# Substitutions in a nanobody designed against a Pseudomonas cyclophilin-like protein

The target was the cyclophilin TM1367-like domain-containing protein from Pseudomonas.

Target sequence: MLVHISINEVRLLGGASEFNAISRAIRKCQVGAVIRLPLEIQRCNYGAFEVRCTTGFAGVGVQGDTVFIAYPESLRRTLPPYFSMPLETQSGSQFFLSAWQMDDLRVLLGDSLTMVLDVGEQR

Starting nanobody, numbered sequentially along the chain: QVQLQESGGGLVQAGGSLRLSCAASGRTSSLEIMGWFRQAPGKEREFVATIRLSGGSAYYTDSVKGRFTISRDNAKNTVYLQMNSLKPDDTAVYYCAASDFVFFNYGGEEQYGYWGQGTQVTVSS

The two are predicted to dock like this:
Amino acid sequence: MLVHISINEVRLLGGASEFNAISRAIRKCQVGAVIRLPLEIQRCNYGAFEVRCTTGFAGVGVQGDTVFIAYPESLRRTLPPYFSMPLETQSGSQFFLSAWQMDDLRVLLGDSLTMVLDVGEQR
Amino acid sequence: QVQLQESGGGLVQAGGSLRLSCAASGRTSSLEIMGWFRQAPGKEREFVATIRLSGGSAYYTDSVKGRFTISRDNAKNTVYLQMNSLKPDDTAVYYCAASDFVFFNYGGEEQYGYWGQGTQVTVSS
Repeated sequence: MLVHISINEVRLLGGASEFNAISRAIRKCQVGAVIRLPLEIQRCNYGAFEVRCTTGFAGVGVQGDTVFIAYPESLRRTLPPYFSMPLETQSGSQFFLSAWQMDDLRVLLGDSLTMVLDVGEQR
Repeated sequence: QVQLQESGGGLVQAGGSLRLSCAASGRTSSLEIMGWFRQAPGKEREFVATIRLSGGSAYYTDSVKGRFTISRDNAKNTVYLQMNSLKPDDTAVYYCAASDFVFFNYGGEEQYGYWGQGTQVTVSS
């Protein structure tokens, strides 16, 4: 899985199985815990993607070589569906997550950030 | 385990300049970002400027763009805020803040885990 970051966009490039793993990680992560998913550091300058369940703050950011999403426990059950997809999802499919769609995405992304799930080839 | 110490505040006439300094000490090697917030009496604390410690990218609130410049000296673990063309509305306590991570929204107080005690800036008309 890869991450590309621009001024108003965080693009995750991966297979459907990797996005479903993020969905499961968000659902399972306990308050104060962190779930780490590896990235291909040689291809994107980031070595990991982390899911961080918090007591109240939310955002998308970087720490060292790690890209993370932080979300309050109140979103633990409402965020996972945005990352779920059928395993047969076509390579080249893109799913855009932005604040104007839903209030829970506004909590995570703020008013201006778009997250793109860019589906690649499955193995 | 990071301590921040501000200096350089004071009284200045409108149109004048001041330079604030913030020195970081302790476990500074993990710091990713440092910046400045300010709080005027009776108002909420607001974002002023921030700088990435790697690469030197700087971000400013709209009301200070073109007047304030944030810079860093990584060898001294210090950031500076050069404040030019000061206005009475710039009167506030200025706080240094730092974090070991960066949200893509640089202005949010929630990302900053370390705070200084503040330095008073007063701009007289």

Every structure and every change in binding described here was predicted by computation, and none was measured.

1. Against the target, the p.Phe104Arg form was predicted to perform worse than the starting design, which remained the current lead. The substitution exchanged an aromatic ring for a positive charge in CDR3, the binder's third binding loop. Neither version could be placed reliably on the target, so contacts could not explain the drop.

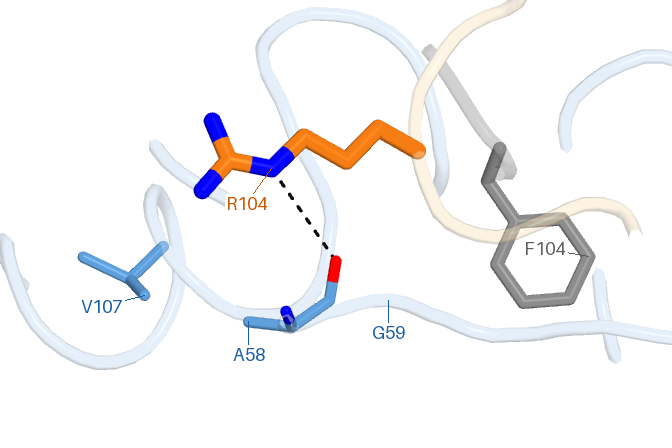
Here is p.Phe104Arg near target Ala58, Gly59 and Val107, with the old binder laid onto the new pose (old side chain gray, new one orange, target residues blue). In every panel, a dashed line is a polar contact in that particular model; a bond that most other predictions lack is treated as absent in the text.

2. Once p.Val102Tyr was introduced, the binder was expected to bind about as before. A larger, aromatic side chain at this CDR3 position left the binding mode uncertain, and the starting design was kept.

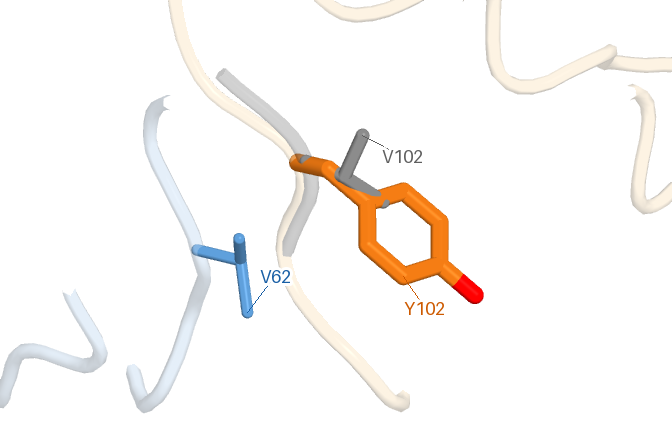
Binder substitution p.Val102Tyr is shown with target Val62.

3. When p.Glu110Leu was put into the binder, predicted affinity fell. An acidic CDR3 residue had become hydrophobic, but without a dependable complex the cause stayed unclear. The substitution was dropped.

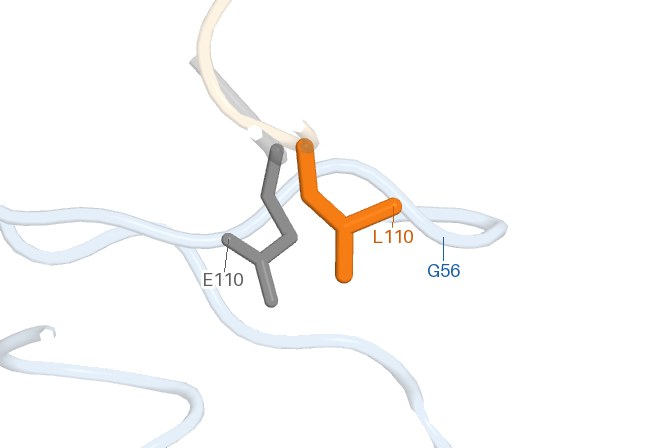
This view shows p.Glu110Leu and target Gly56, with the old binder superposed on the new pose.

4. Upon p.Phe103Pro, the complex was predicted to form far more readily, and this variant became the current lead. The binder now had a well-defined place on the target, although Pro103 itself only grazed target Val60 and Gly61. Proline restricts the backbone, so it may have shaped CDR3 to lie along that strand. Removing the bulky ring may also have helped.

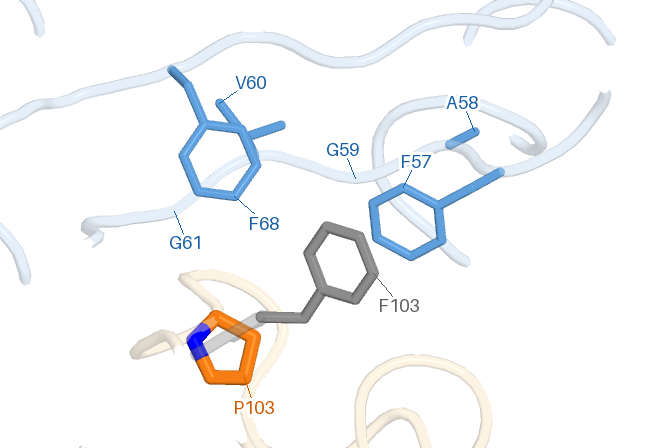
Here p.Phe103Pro appears beside target Phe57 through Gly61 and Phe68.

5. Following p.Phe104Val, p.Asn105Pro and p.Gly108Arg, the binder was predicted to bind about as tightly as the current lead. Val104 kept the backbone hydrogen bond to target Val60 and the packing against Ile5, Val60, Gly61 and Leu113, but lost Val3, Val10, Val62 and Val67. Meanwhile, Pro105 settled against target Leu113, Arg108 hydrogen-bonded to the backbone of target Val107 and Leu108, and binder Phe101 reached target Gly61. Gains and losses may have cancelled, and the set was not kept.

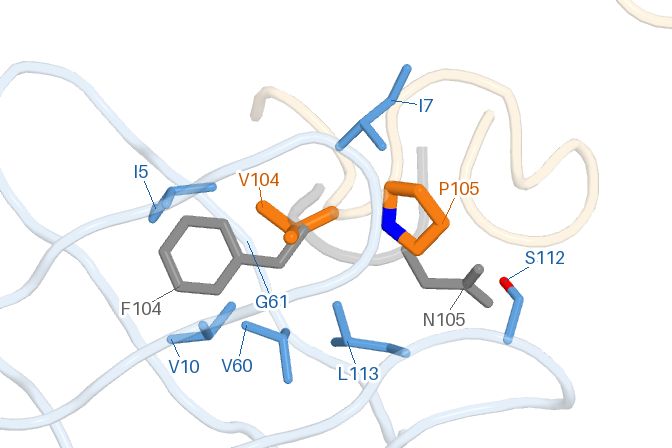
Substitutions p.Phe104Val and p.Asn105Pro are drawn with target residues including Ile5, Val60 and Leu113.

6. The modelled interaction made by the variant carrying p.Glu32Ala, p.Gly108Arg and p.Gln111Pro lost a great deal of strength against the current lead, which stayed. Glu32, in CDR1, had rested on target Gln63 and hydrogen-bonded to the Gly64 backbone. Binder Gln111 had done likewise with target Phe57 and Ala58, whereas Gly108 had no lasting contact. No reliable complex remained, and the blame could not be assigned to one substitution.

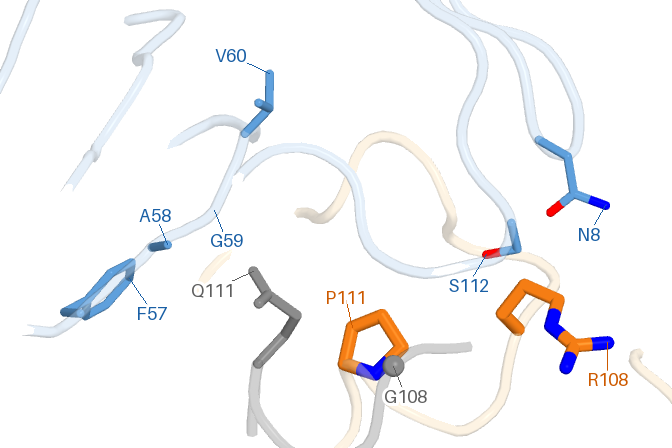
Substitutions p.Gln111Pro and p.Gly108Arg appear with target Asn8, Phe57 through Val60, and Ser112.

7. Against the target, the p.Asn105Pro form performed far worse in the prediction and was discarded. Asn105 had only brushed target Val60, Leu109, Gly110, Ser112 and Leu113, yet replacing it left the binder's placement uncertain. Such light contacts hardly explained the loss. Since round 5 had tolerated this proline, its effect probably depended on the surrounding loop.

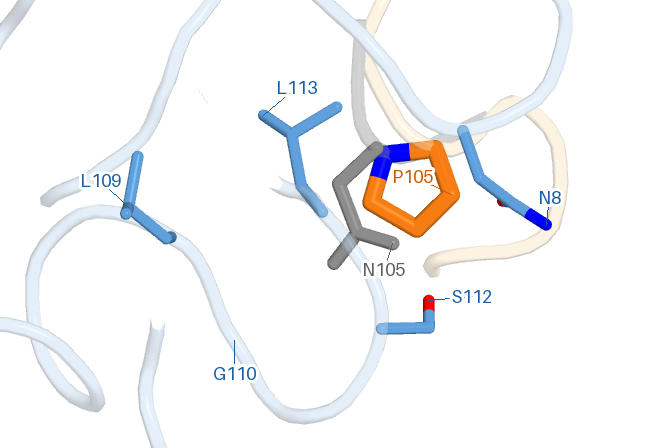
Here is p.Asn105Pro with target Asn8, Leu109, Gly110, Ser112 and Leu113.

8. Once p.Phe104Asp, p.Asn105Gly and p.Tyr106Lys were introduced, the binder was predicted to bind far more loosely. It had no clear binding mode, and the current lead stood. Phe104 had filled a hydrophobic patch around target Ile5, Val60, Val62 and Leu113, where burying an aspartate would probably be costly. Binder Asn105 and Tyr106 had made only glancing contacts, though their replacements could also have contributed.

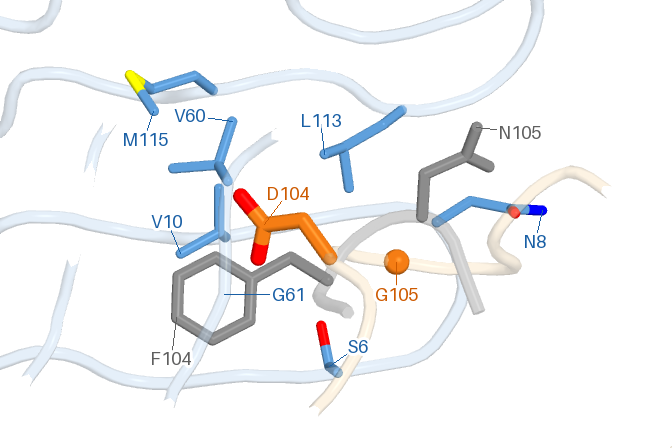
The variant is laid onto the earlier pose to show p.Phe104Asp and p.Asn105Gly near target Val10, Val60 and Leu113.

9. When p.Tyr106Leu went into the binder, computed affinity rose, and the variant became the current lead. Tyrosine had merely skimmed target loop residues Ile7 and Asn8, whereas leucine packed against Ile7. A branched aliphatic side chain plausibly fitted that isoleucine better than a larger ring with a polar tip.

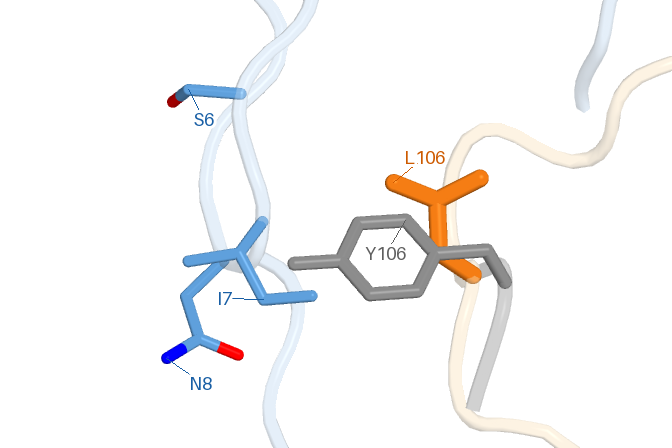
Substitution p.Tyr106Leu is shown beside target Ser6, Ile7 and Asn8.

10. Upon p.Phe104Val, the complex was predicted to form far less readily, so phenylalanine stayed. Its ring had spanned target Val3, Ile5, Val10, Val60, Gly61, Val62, Val67 and Leu113, and with valine the binder could no longer be positioned with confidence. The shorter side chain was presumably too small an anchor without the accompanying substitutions of round 5.

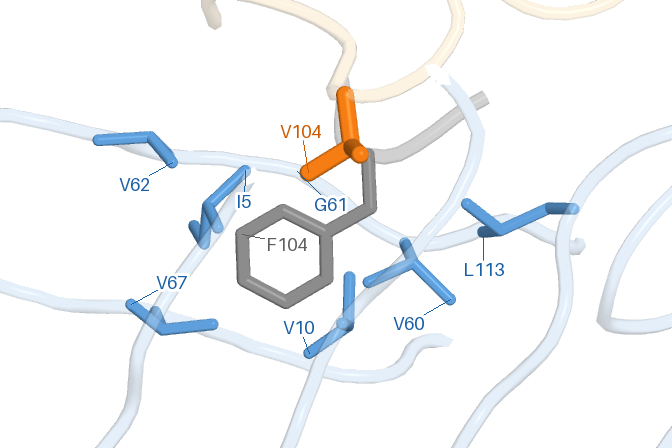
Here p.Phe104Val appears among target residues including Ile5, Val10, Val62 and Val67.

11. Following p.Asn105Pro, p.Gly108Arg and p.Gln111Gly, the binder was expected to bind more tightly, and all three entered the current lead. Gly111 gave up glutamine's packing on target Phe57 and its hydrogen bond to the Ala58 backbone. Arg108 took over both and also bonded to the backbone of target helix residues Val107 and Leu108, a role suited to a long side chain with several hydrogen-bond donors. Pro105 maintained the packing on target Leu113, while Phe104 lost target Val10, Gly61 and Val67. The arginine bridge may have helped, but its share was not isolated.

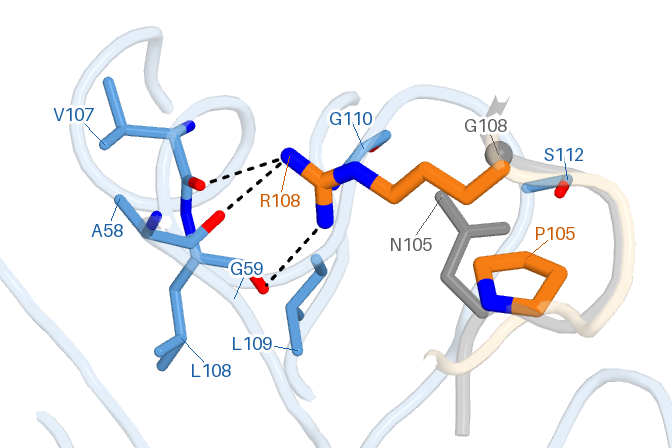
Substitutions p.Gly108Arg and p.Asn105Pro are drawn with target residues including Ala58, Val107 and Leu108.

12. The interaction made by the variant with p.Gly55Asp, p.Ser99Gly and p.Phe104Val roughly kept the predicted strength of the current lead, without replacing it. Binder positions 55 and 99 had no persistent target contact before or after. Val104 kept its backbone bond to target Val60 and traded packing on Val62 for Gly61, while binder Glu110 gained packing on target Phe57. As in round 5, valine was tolerated alongside Pro105 and Arg108, suggesting that this loop depended less on the ring.

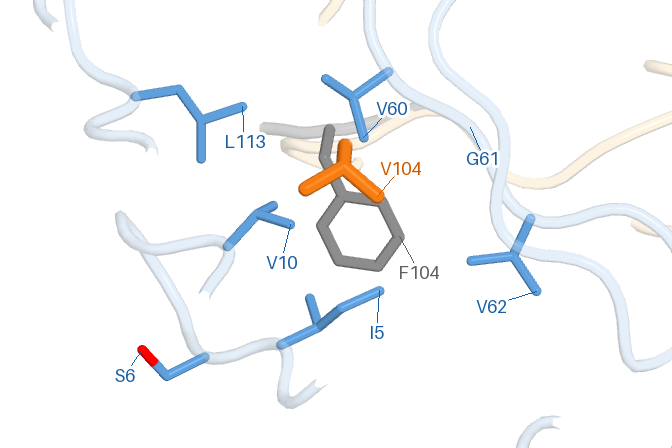
This view shows p.Phe104Val near target Ile5, Val60 through Val62, and Leu113.

13. Against the target, the form combining p.Pro103Gly, p.Phe104Lys and p.Glu110Thr was predicted to perform far worse, and it was set aside. No trustworthy complex emerged. Pro103 and Glu110 had touched the target only lightly, whereas Phe104 had occupied the hydrophobic patch. A more flexible loop and a charge in that patch were both plausible causes, but these effects could not be separated.

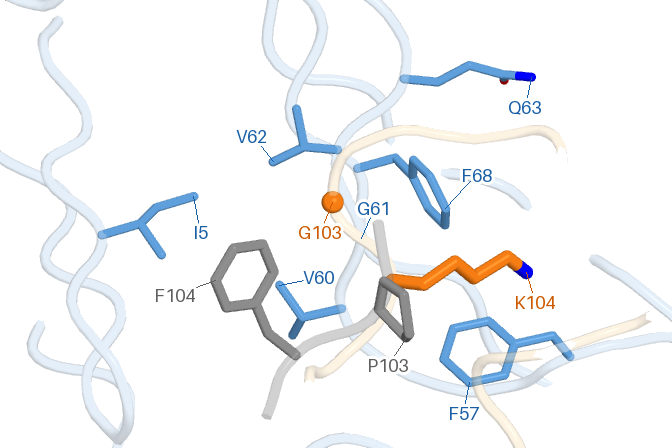
Laid onto the earlier pose, p.Phe104Lys and p.Pro103Gly appear with target Ile5, Phe57, Val60 through Gln63, and Phe68.

14. Once p.Gly55Asp was made on its own, the modelled binder held the target about as before. Neither residue at this CDR2 position made steady contact, which probably explained the indifference. The current lead kept its glycine.

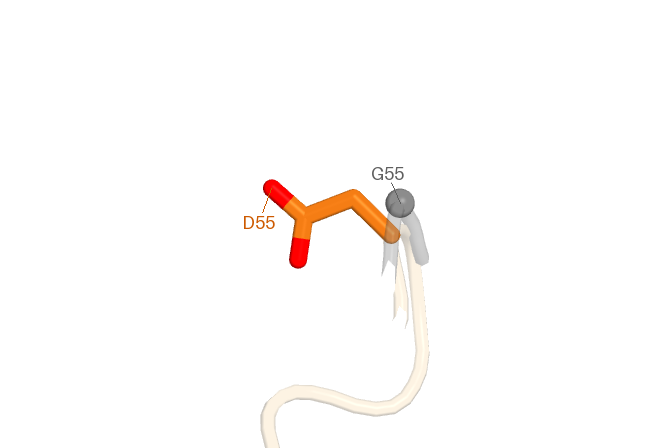
Substitution p.Gly55Asp is shown with no target residue close enough to draw.

15. When p.Phe101Ser was put into the binder, predicted affinity fell sharply, and the substitution was rejected. Phe101 had lain against target Phe57, Gln63 and Phe68, and serine retained only the latter two. The loss spread: binder Asp100 lost its backbone hydrogen bond to target Gln63, and Arg108 let go of target Phe57 and Ala58. The ring therefore seemed both to supply aromatic packing and to brace other parts of CDR3.

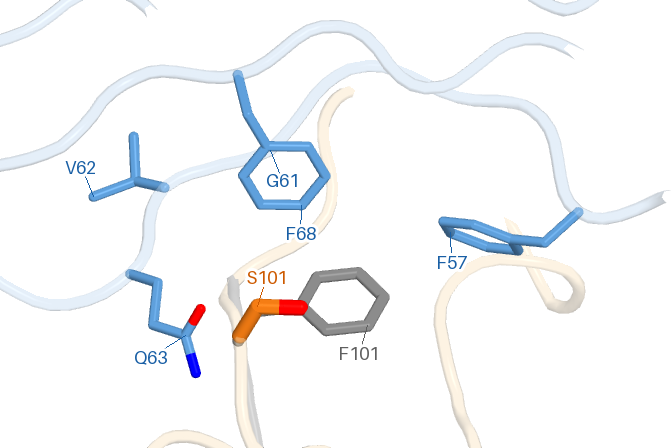
Here is p.Phe101Ser with target Phe57, Gly61 through Gln63, and Phe68.

The best design came from round 11 and carried p.Phe103Pro, p.Asn105Pro, p.Tyr106Leu, p.Gly108Arg and p.Gln111Gly. It was predicted to bind far better than the starting nanobody, with a confidently modelled interface.

Final sequence: QVQLQESGGGLVQAGGSLRLSCAASGRTSSLEIMGWFRQAPGKEREFVATIRLSGGSAYYTDSVKGRFTISRDNAKNTVYLQMNSLKPDDTAVYYCAASDFVPFPLGREEGYGYWGQGTQVTVSS

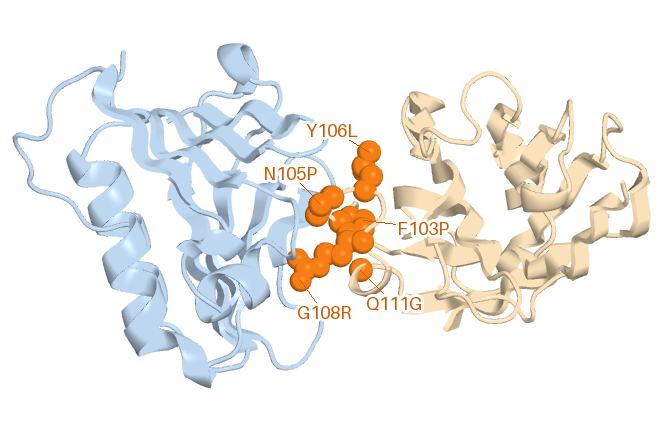
The whole final complex shows the target in pale blue and the binder in pale orange, with side chains that differ from the start as orange spheres.

So what did this target want? The predictions favored a CDR3 paired with the target's strand, through backbone hydrogen bonds from binder Val102 to target Val62 and from binder Phe104 to target Val60. They favored an aromatic ring at 101 against target Phe57 and Phe68, proline at 103, and a hydrophobic residue at 104, most dependably phenylalanine. Leucine was preferred to tyrosine at 106, although in the final complex it was binder Tyr59 that packed on target Ile7. Around this core, binder Glu32 and Asp100 held the target's Gln63–Gly64 segment, and Arg108, favored together with Pro105 and Gly111, linked the target's Phe57 loop to its helix.

The predictions argued against a charge at 104 or a small polar residue at 101. They also warned against taking Val104 or Pro105 out of context, since each was tolerated in certain combinations but was very costly alone.